# Designing a helical minibinder against a Nostocaceae L-fucosyltransferase

The site on this L-fucosyltransferase from Nostocaceae mixes aromatic and aliphatic side chains with charged and polar ones. The chemical problem is to cover the greasy surface while repaying any polar group for the water it loses. Our 64-residue minibinder meets the site mainly through two helices.

Target sequence: MQNLDNFQPLAKYQENVASLISSIRKQTDIVIGVHIRQGDYQKHQGGRYFYTVEQYLKVMEDVIELFPNQKVTFLICSNNQQDPKYFQHLSYVYGNNHIIEDMYSLAKCDYIITPPSSYTMWASFYGEKPLYMIRNTTKSPKIKDFVHFYQWKGVFSYDEDWSKSFWEWTH

Starting binder: MSFSNFDFEEFLRDLVKKLSKYVDIEDAKEKLVNLLKDFSHQIPNFNFDEAYKILERVIDDFQK

In silico complex, binder last:
């Protein structure tokens, strides 16, 4: 008799994630995860990391230019519902709007774009996928600005709340 | 957020398993506490105390 109590809830999330990612990859060359964090970030650190949808869009549009001759599709994981008309000029899919599924979905993307957040650092670490942390919304990122977890030491050494726990990646 | 089944505990075990390849268990606990704090900021009514108890159980299991 099989013991069924250990795989149902996580396996369900993993199946949802696999289905979502597989469907996106059928229609695109590159999947880029985007964590849009507003809500709580409006007041967190005095709004330091609150960005408008237009500011996220500028970064996303600039990133498309890094992949000439390749179709880019964004997987958008947001803690607020965003008006789809903002993204109508892009190829995009919304995540499943579940914090655990969204983290695993971001971890399966080819690249991750995010405001400063330990949540997306976890996604980047878990999936071993390069992460661009938006620190200046007017700067156009280069491909070298997307970094893997083993490059975080020295890249993220600063006073910021959540990133401190990852900057000493020495073990 | 409801922890009425094993999905959150399995989630934390999966993350500890990945982390334990790179850091010691006490450092892994610290990193995961920071994730739980992030969840408490993202999710209205996130039960941090219950989540922390689950994390402590997961960490204790990995130390033996």
């Amino acid at each position: 008799m099989q013991n069924l109590d250990n795989f149902q809830p996580l396996a369900k999330y993993q199946e949802n994630v696999a289905s979502l990612i597989s469907s996106i990859r059928k229609q695109t060359d590159i999947v880029i995860g985007v964590h849009i964090r507003q809500g709580d970030y409006q007041k967190h650190q005095g709004g330091r990391y609150f960005y408008t949808v237009e500011q996220y869009l500028k970064v996303m549009e600039d990133v498309i230019e890094l992949f000439p001759n390749q179709k880019v599709t964004f997987l958008i994981c947001s803690n607020n519902q965003q008006d789809p008309k903002y993204f109508q000029h892009l190829s995009y899919v919304y995540g499943n709007n579940h914090i655990i599924e969204d983290m695993y979905s971001l971890a399966k993307c080819d690249y991750i774009i995010t405001p400063p957040s330990s949540y997306t650092m976890w996604a980047s670490f878990y999936g071993e996928k390069p992460l661009y942390m938006i620190r200046n919304t007017t700067k156009s990122p280069k491909i070298k600005d997307f970094v893997h977890f083993y490059q975080w030491k020295g890249v993220f050494s600063y006073d910021e709340d959540w990133s401190k726990s990852f900057w000493e990646w020495t073990h | 957020m409801s922890f009425s089944n094993f999905d959150f505990e399995e989630f934390l075990r999966d993350l500890v398993k990945k982390l334990s390849k790179y850091v010691d268990i006490e450092d892994a606990k610290e990193k995961l506490v920071n994730l739980l704090k992030d969840f408490s900021h993202q999710i209205p009514n996130f039960n941090f105390d219950e989540a922390y108890k689950i994390l402590e159980r997961v960490i204790d299991d990995f130390q033996k």

Every structure and every change in binding described here is computed, not measured. Each mutant carries edits to the binder and is compared with the parent, the best design so far.

## 1. D14→F

D14, in helix 1, hydrogen-bonds to target Y104 and Y126 and rests against the latter. The predicted call for D14→F is a large loss of binding.

No reliable bound pose emerges. Phenylalanine probably crowds the two tyrosines while offering their hydroxyls no partner.

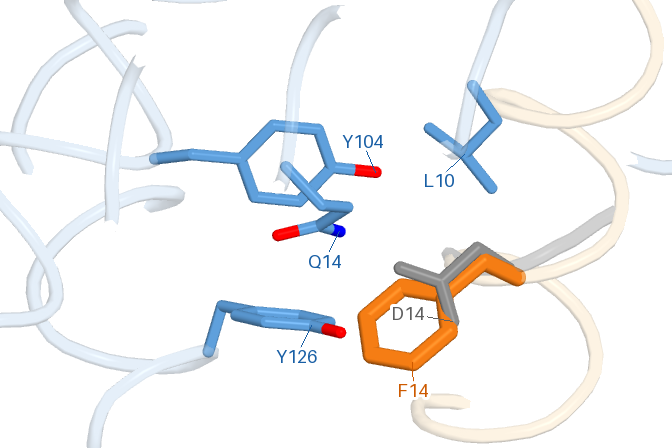
D14→F, laid onto the parent's pose near target Y104 and Y126, with the old side chain gray, the new one orange and target residues blue. Each close-up shows one of several predicted models, with close polar atoms joined by dashes; the text counts only contacts that most of the models share.

## 2. Y22→A and D38→S

Y22, in helix 1, lies against target F125 and F149 and hydrogen-bonds to E128. D38, in helix 2, forms a salt bridge with target R37 and contacts S118 and Y119. In this mutant, predicted binding is greatly diminished.

A22 retains only target F125, and S38 only a hydrogen bond to R37. The lost ring, the lost charge or both could be responsible.

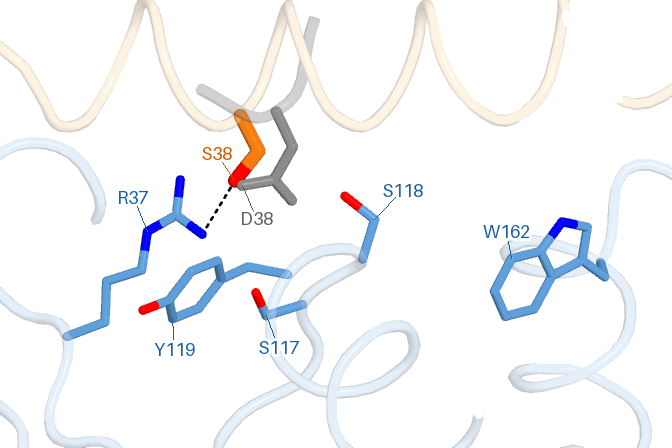
D38→S beside target R37, S117, S118 and Y119.

## 3. L15→F and F39→W

L15, in helix 1, touches target M103, W122 and Y126, while F39, in helix 2, covers target I99 and Y119. With both larger residues installed, the design is predicted to be a far inferior binder.

F15 adds target Y104, W39 trades I99 for M103, and binder L35 loses target Y119. Together the rings may overfill the interface.

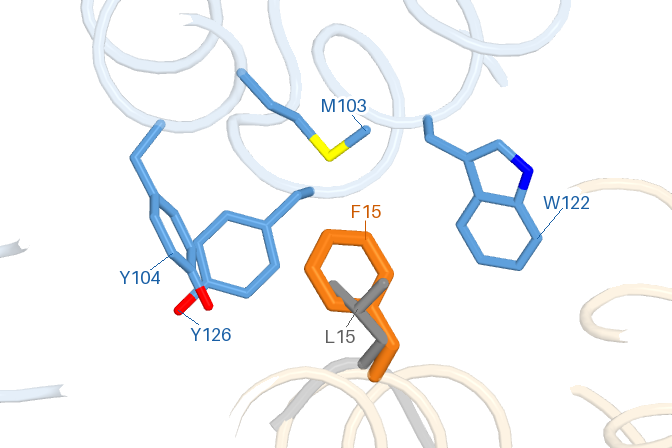
L15→F among target M103, Y104, W122 and Y126.

## 4. K37→F and Q42→V

In helix 2, K37 has no lasting target contact, whereas Q42 lies against target R37 and I99. These substitutions sharply reduce predicted affinity.

F37 finds no partner, and V42 only grazes target R37. Lost reach may matter, as may valine's poor helix propensity or an exposed phenyl ring; the effects cannot be separated.

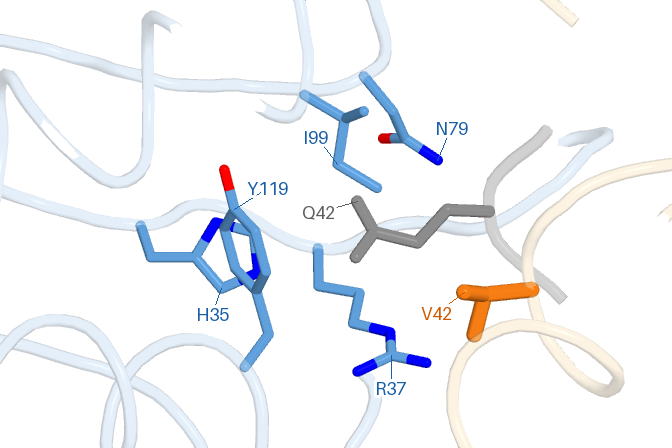
Q42→V near target R37 and I99.

## 5. N5→G and V23→A

N5, in helix 1, makes no lasting target contact, and V23, in the following loop, touches target H171. The sequence containing both edits is predicted to bind more tightly and becomes the parent.

Neither new residue holds a steady contact, the pose shifts, and binder K31 leaves target W169. Smaller side chains may let the binder settle differently, but the contacts do not explain the gain.

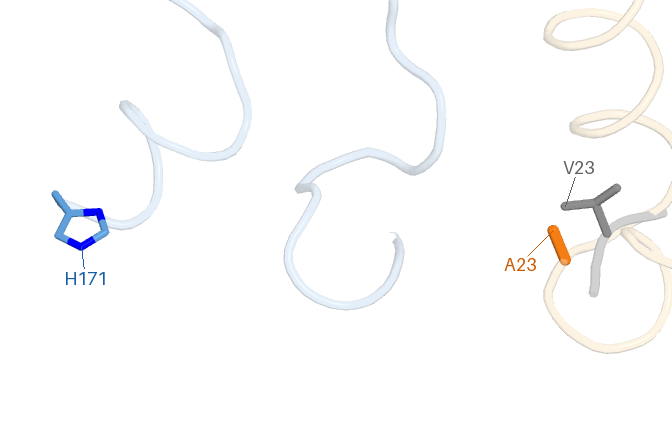
V23→A near target H171.

## 6. S4→Q and F8→V

S4, in the N-terminal loop, grazes target L4 and F7, and F8, in helix 1, leans on target F7. The predicted call is essentially no change, so the parent stays.

V8 loses its contact, but in a shifted pose the Q4 backbone hydrogen-bonds to target H98, and binder G5 and F6 reach target Y13. This end seems able to exchange one set of contacts for another.

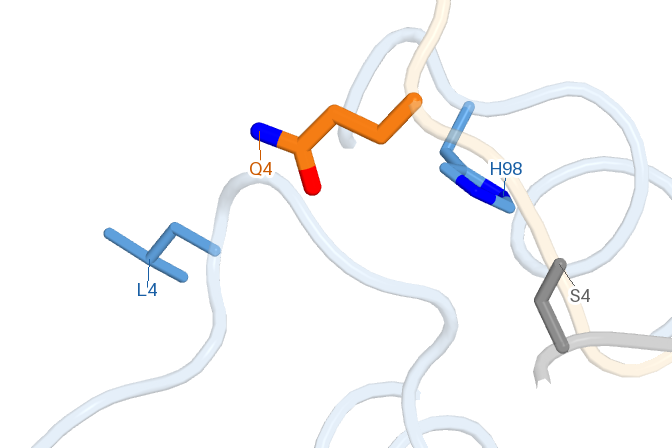
S4→Q near target L4 and H98, with the parent laid onto the new pose.

## 7. L19→G

L19, in helix 1, sits against target W122 and F125. In mutant L19→G, predicted binding is enhanced, and the edit is carried forward.

G19 scarcely reaches target F125. This is surprising, since glycine gives up hydrophobic contact and usually destabilizes helices. Perhaps removing the leucine lets its neighbours fit the aromatic surface better.

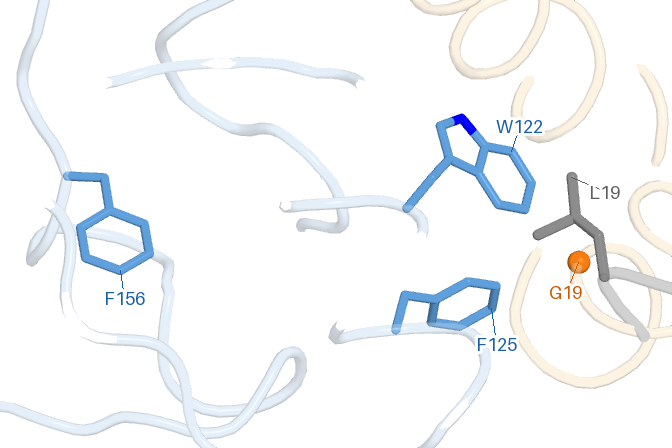
L19→G facing target W122, F125 and F156.

## 8. D14→E and Y22→M

In the new parent, D14 hydrogen-bonds to target Y104 and Y126. Y22 touches target F125, F149 and W169 and hydrogen-bonds to E128. With both edits installed, the model gives a far inferior binder.

The pose shifts, E14 loses the bond to target Y104, and M22 keeps only F125. Glutamate's extra methylene may misplace the carboxylate, though either edit could contribute.

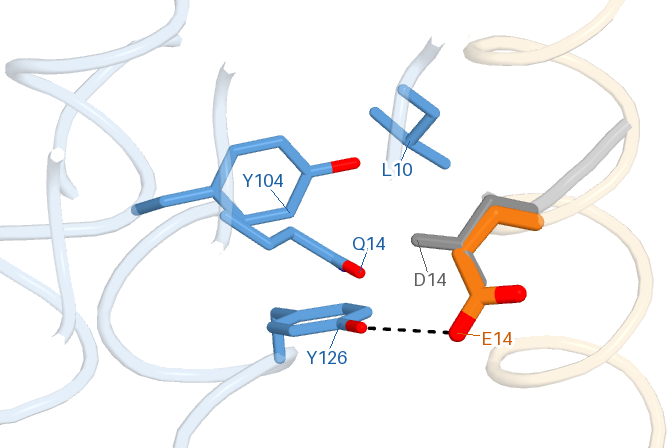
D14→E beside target L10, Y104 and Y126.

## 9. S2→R and N34→H

S2, near the N-terminus, brushes target N6, and N34, in helix 2, brushes target S118 and F166. The substitutions are about neutral for predicted affinity and are not kept.

R2 remains marginal, while H34 settles against target F166. Contacts at this edge apparently add little.

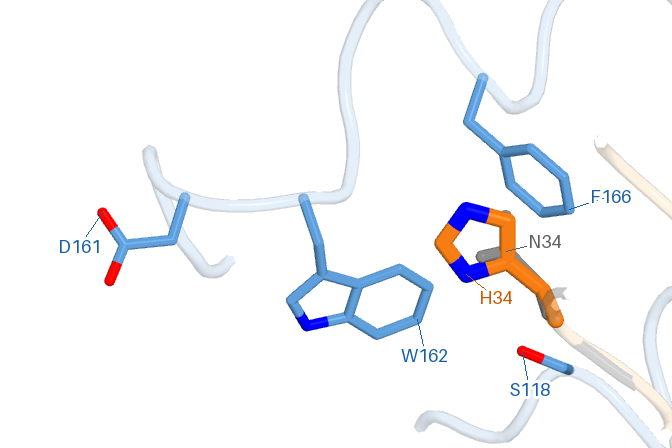
N34→H near target S118 and F166.

## 10. D38→K

D38 pairs with target R37, hydrogen-bonds to S117 and to the backbone of S118 and Y119, and lies against Y119. The sequence containing D38→K is predicted to bind far more loosely.

The pose shifts and the network disappears, leaving K38 close to the positive target R37. This pocket appears suited to an anion, which can both balance the arginine and accept hydrogen bonds.

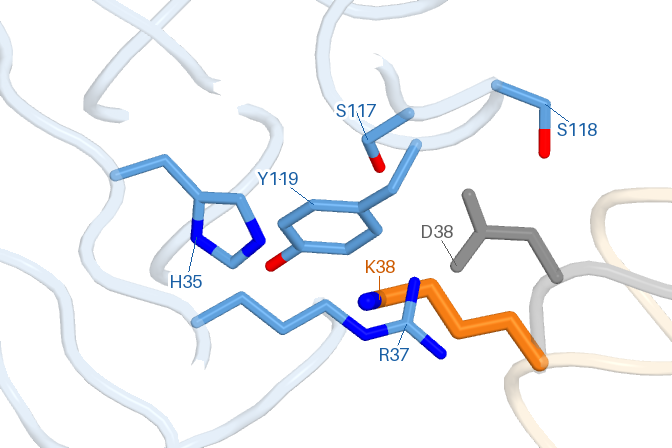
D38→K near target R37, S117, S118 and Y119.

## 11. F11→Y

F11, in helix 1, nestles against target I100, M103 and Y104. The predicted call for F11→Y is reduced binding.

Y11 keeps those neighbours, but binder L15 loses target M103. The added hydroxyl gains no hydrogen bond to the target, so it probably pays a desolvation cost without return.

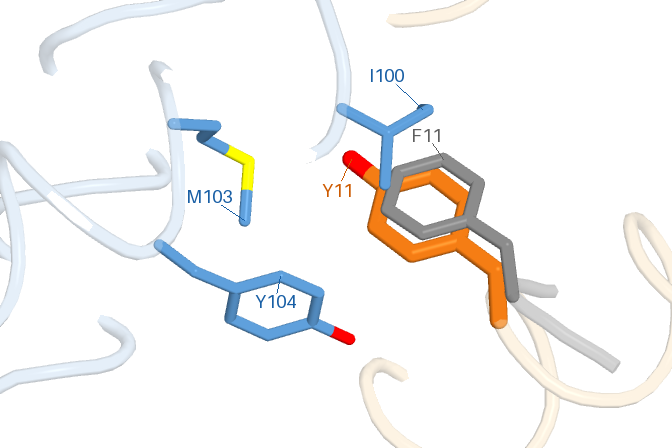
F11→Y against target I100, M103 and Y104.

## 12. F39→L

F39 covers target I99 and Y119. In mutant F39→L, predicted binding is roughly preserved, and the parent stays.

L39 reaches both residues, although binder Q42 loses target I99. Hydrophobic character seems to matter here more than aromaticity.

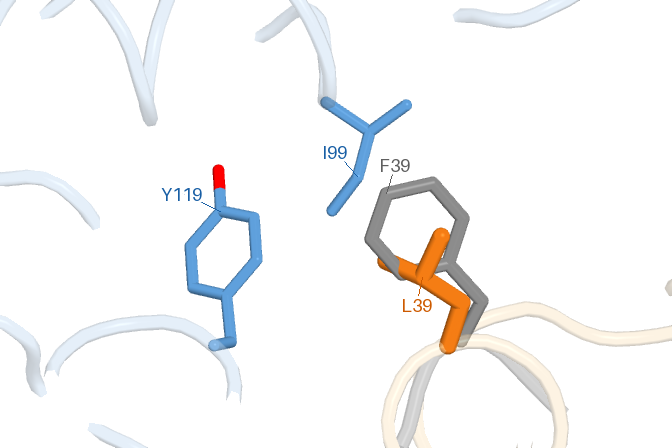
F39→L against target I99 and Y119.

## 13. L35→A

L35, in helix 2, rests on target Y119 and W122. With L35→A installed, the design is expected to be a far inferior binder.

The model finds no dependable pose. A methyl group is probably too short to bridge the two rings, leaving a cavity in the interface.

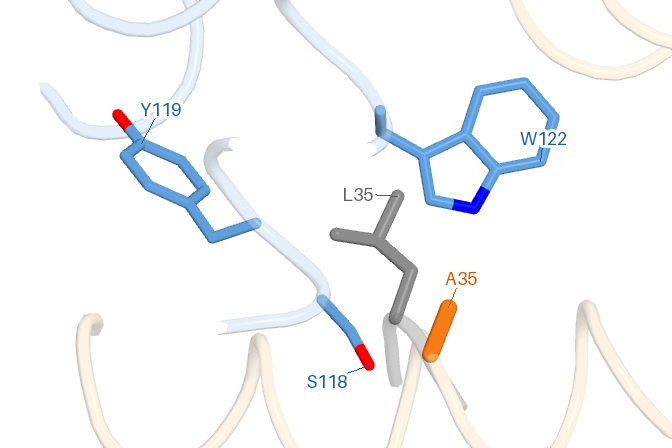
L35→A, laid onto the parent's pose near target Y119 and W122.

## 14. F39→R

We return to F39 and its contact with target I99 and Y119. The F39→R substitution sharply reduces predicted affinity.

No trustworthy complex results. Since leucine is tolerated, the likely fault is placing a charge on a nonpolar patch, rather than losing the ring.

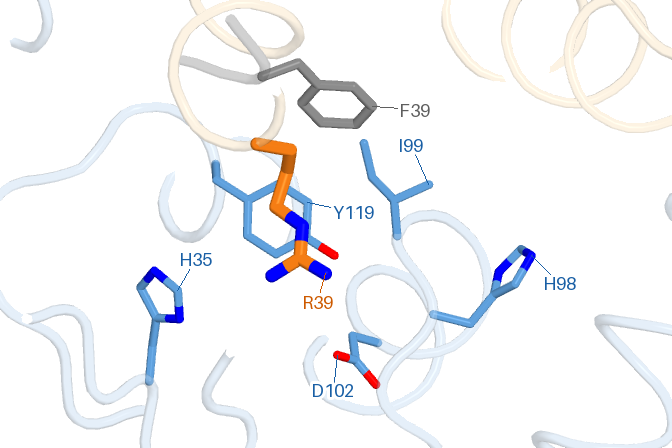
F39→R near target H98, I99, D102 and Y119.

## 15. Y22→K

Y22 spans target F125, F149 and W169 and hydrogen-bonds to E128. The sequence containing Y22→K is predicted to bind more loosely.

In a shifted pose, K22 touches target F125 and E128 and hydrogen-bonds to the F125 backbone, but loses F149 and W169. A nearby acid apparently cannot make up for the lost hydrophobic coverage.

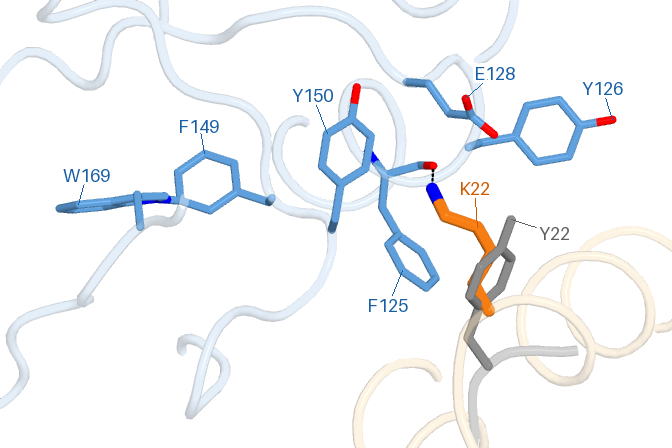
Y22→K among target F125, E128, F149 and W169.

## 16. Y22→M and A28→L

Y22 occupies that same aromatic patch, while A28, in helix 2, only just reaches target W122. The predicted call is little change, and neither edit is kept.

M22 touches target F125, E128 and F149, and L28 now lies against W122 and F125. Leucine may compensate for the missing ring, but Y22→M is never tested alone. Its tolerance here also casts suspicion on D14→E in mutant 8.

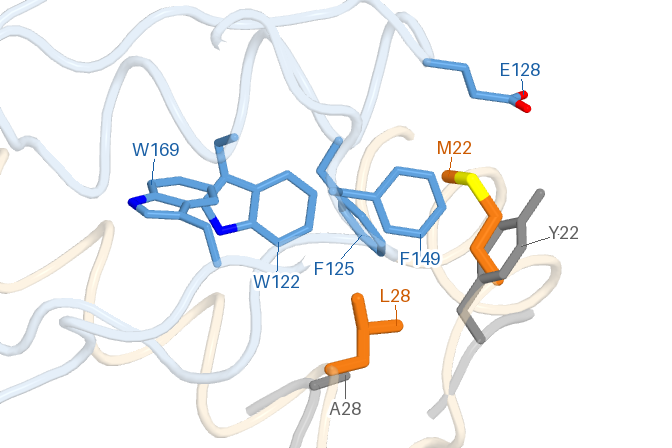
Y22→M and A28→L near target W122, F125, E128 and F149.

## 17. S2→R and L15→Q

S2 brushes target N6, and L15 contacts target M103, W122 and Y126. In this mutant, predicted binding is roughly preserved, so the parent stays.

R2 again makes only glancing contact. Q15 loses target M103 but still touches W122 and Y126, and hydrogen-bonds to Y104 and W122. Unlike the hydroxyl of binder Y11, this polar group finds partners, which may repay its burial.

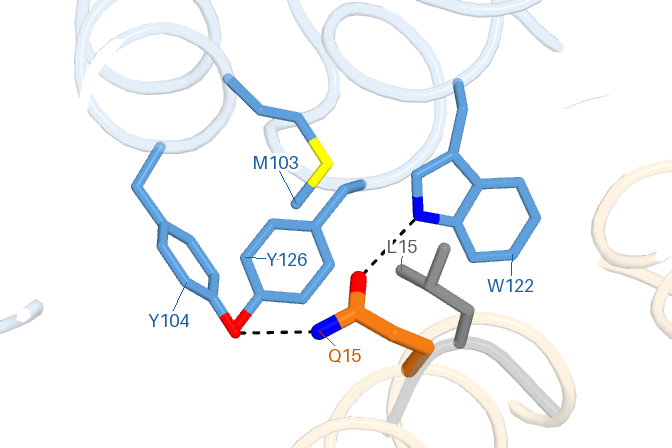
L15→Q among target M103, Y104, W122 and Y126.

## 18. E30→V and N34→H

In helix 2, E30 has no lasting target contact, and N34 grazes target S118 and F166. With both edits installed, the design is predicted to be an inferior binder.

The pose shifts, V30 finds no partner, and H34 only skims target S118. Because N34→H is tolerated in mutant 9, suspicion falls on valine, perhaps through a less stable helix, though no mutant isolates it.

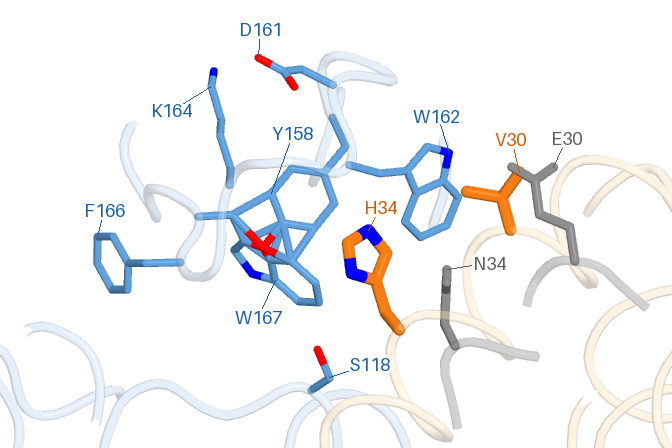
E30→V and N34→H near target S118, W162, F166 and W167.

## What the target wants

The best design is mutant 7, carrying N5→G, L19→G and V23→A. It has a confidently modelled interface and is predicted to bind better than the starting design.

Final binder: MSFSGFDFEEFLRDLVKKGSKYADIEDAKEKLVNLLKDFSHQIPNFNFDEAYKILERVIDDFQK

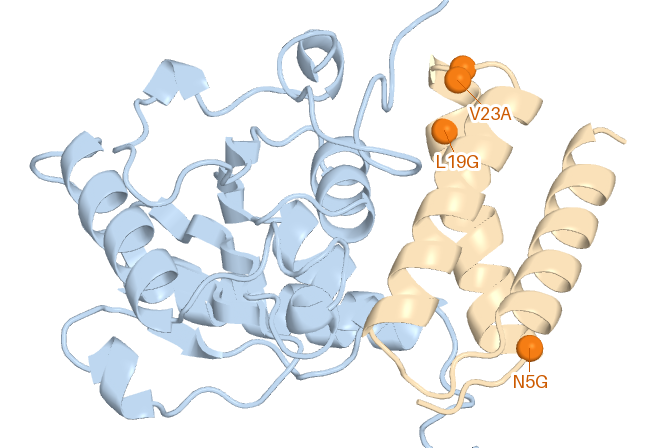
The final complex, with the target pale blue, the binder pale orange and the side chains that differ from the start as orange spheres.

The predictions favor a hydrophobic core. Binder F11 suits target I100, M103 and Y104, and binder L35 bridges target Y119 and W122. Binder position 39 takes phenylalanine or leucine against target I99 and Y119. Binder Y22 covers target F125, F149 and W169 while hydrogen-bonding to E128, though methionine serves in combination with A28→L. Binder position 15 takes leucine and appears to accept a hydrogen-bonded glutamine.

They also favor two aspartates on the binder: D14 for target Y104 and Y126, and D38 for target R37 and residues 117 to 119. Room matters too, with glycine preferred to leucine at binder position 19, and the small residues at 5 and 23 favored as a pair.

On the binder, the predictions argue against a phenyl ring at 14, a positive charge at 22, 38 or 39, an added hydroxyl at 11, shrinking 35 to alanine, and enlarging 15 and 39 together.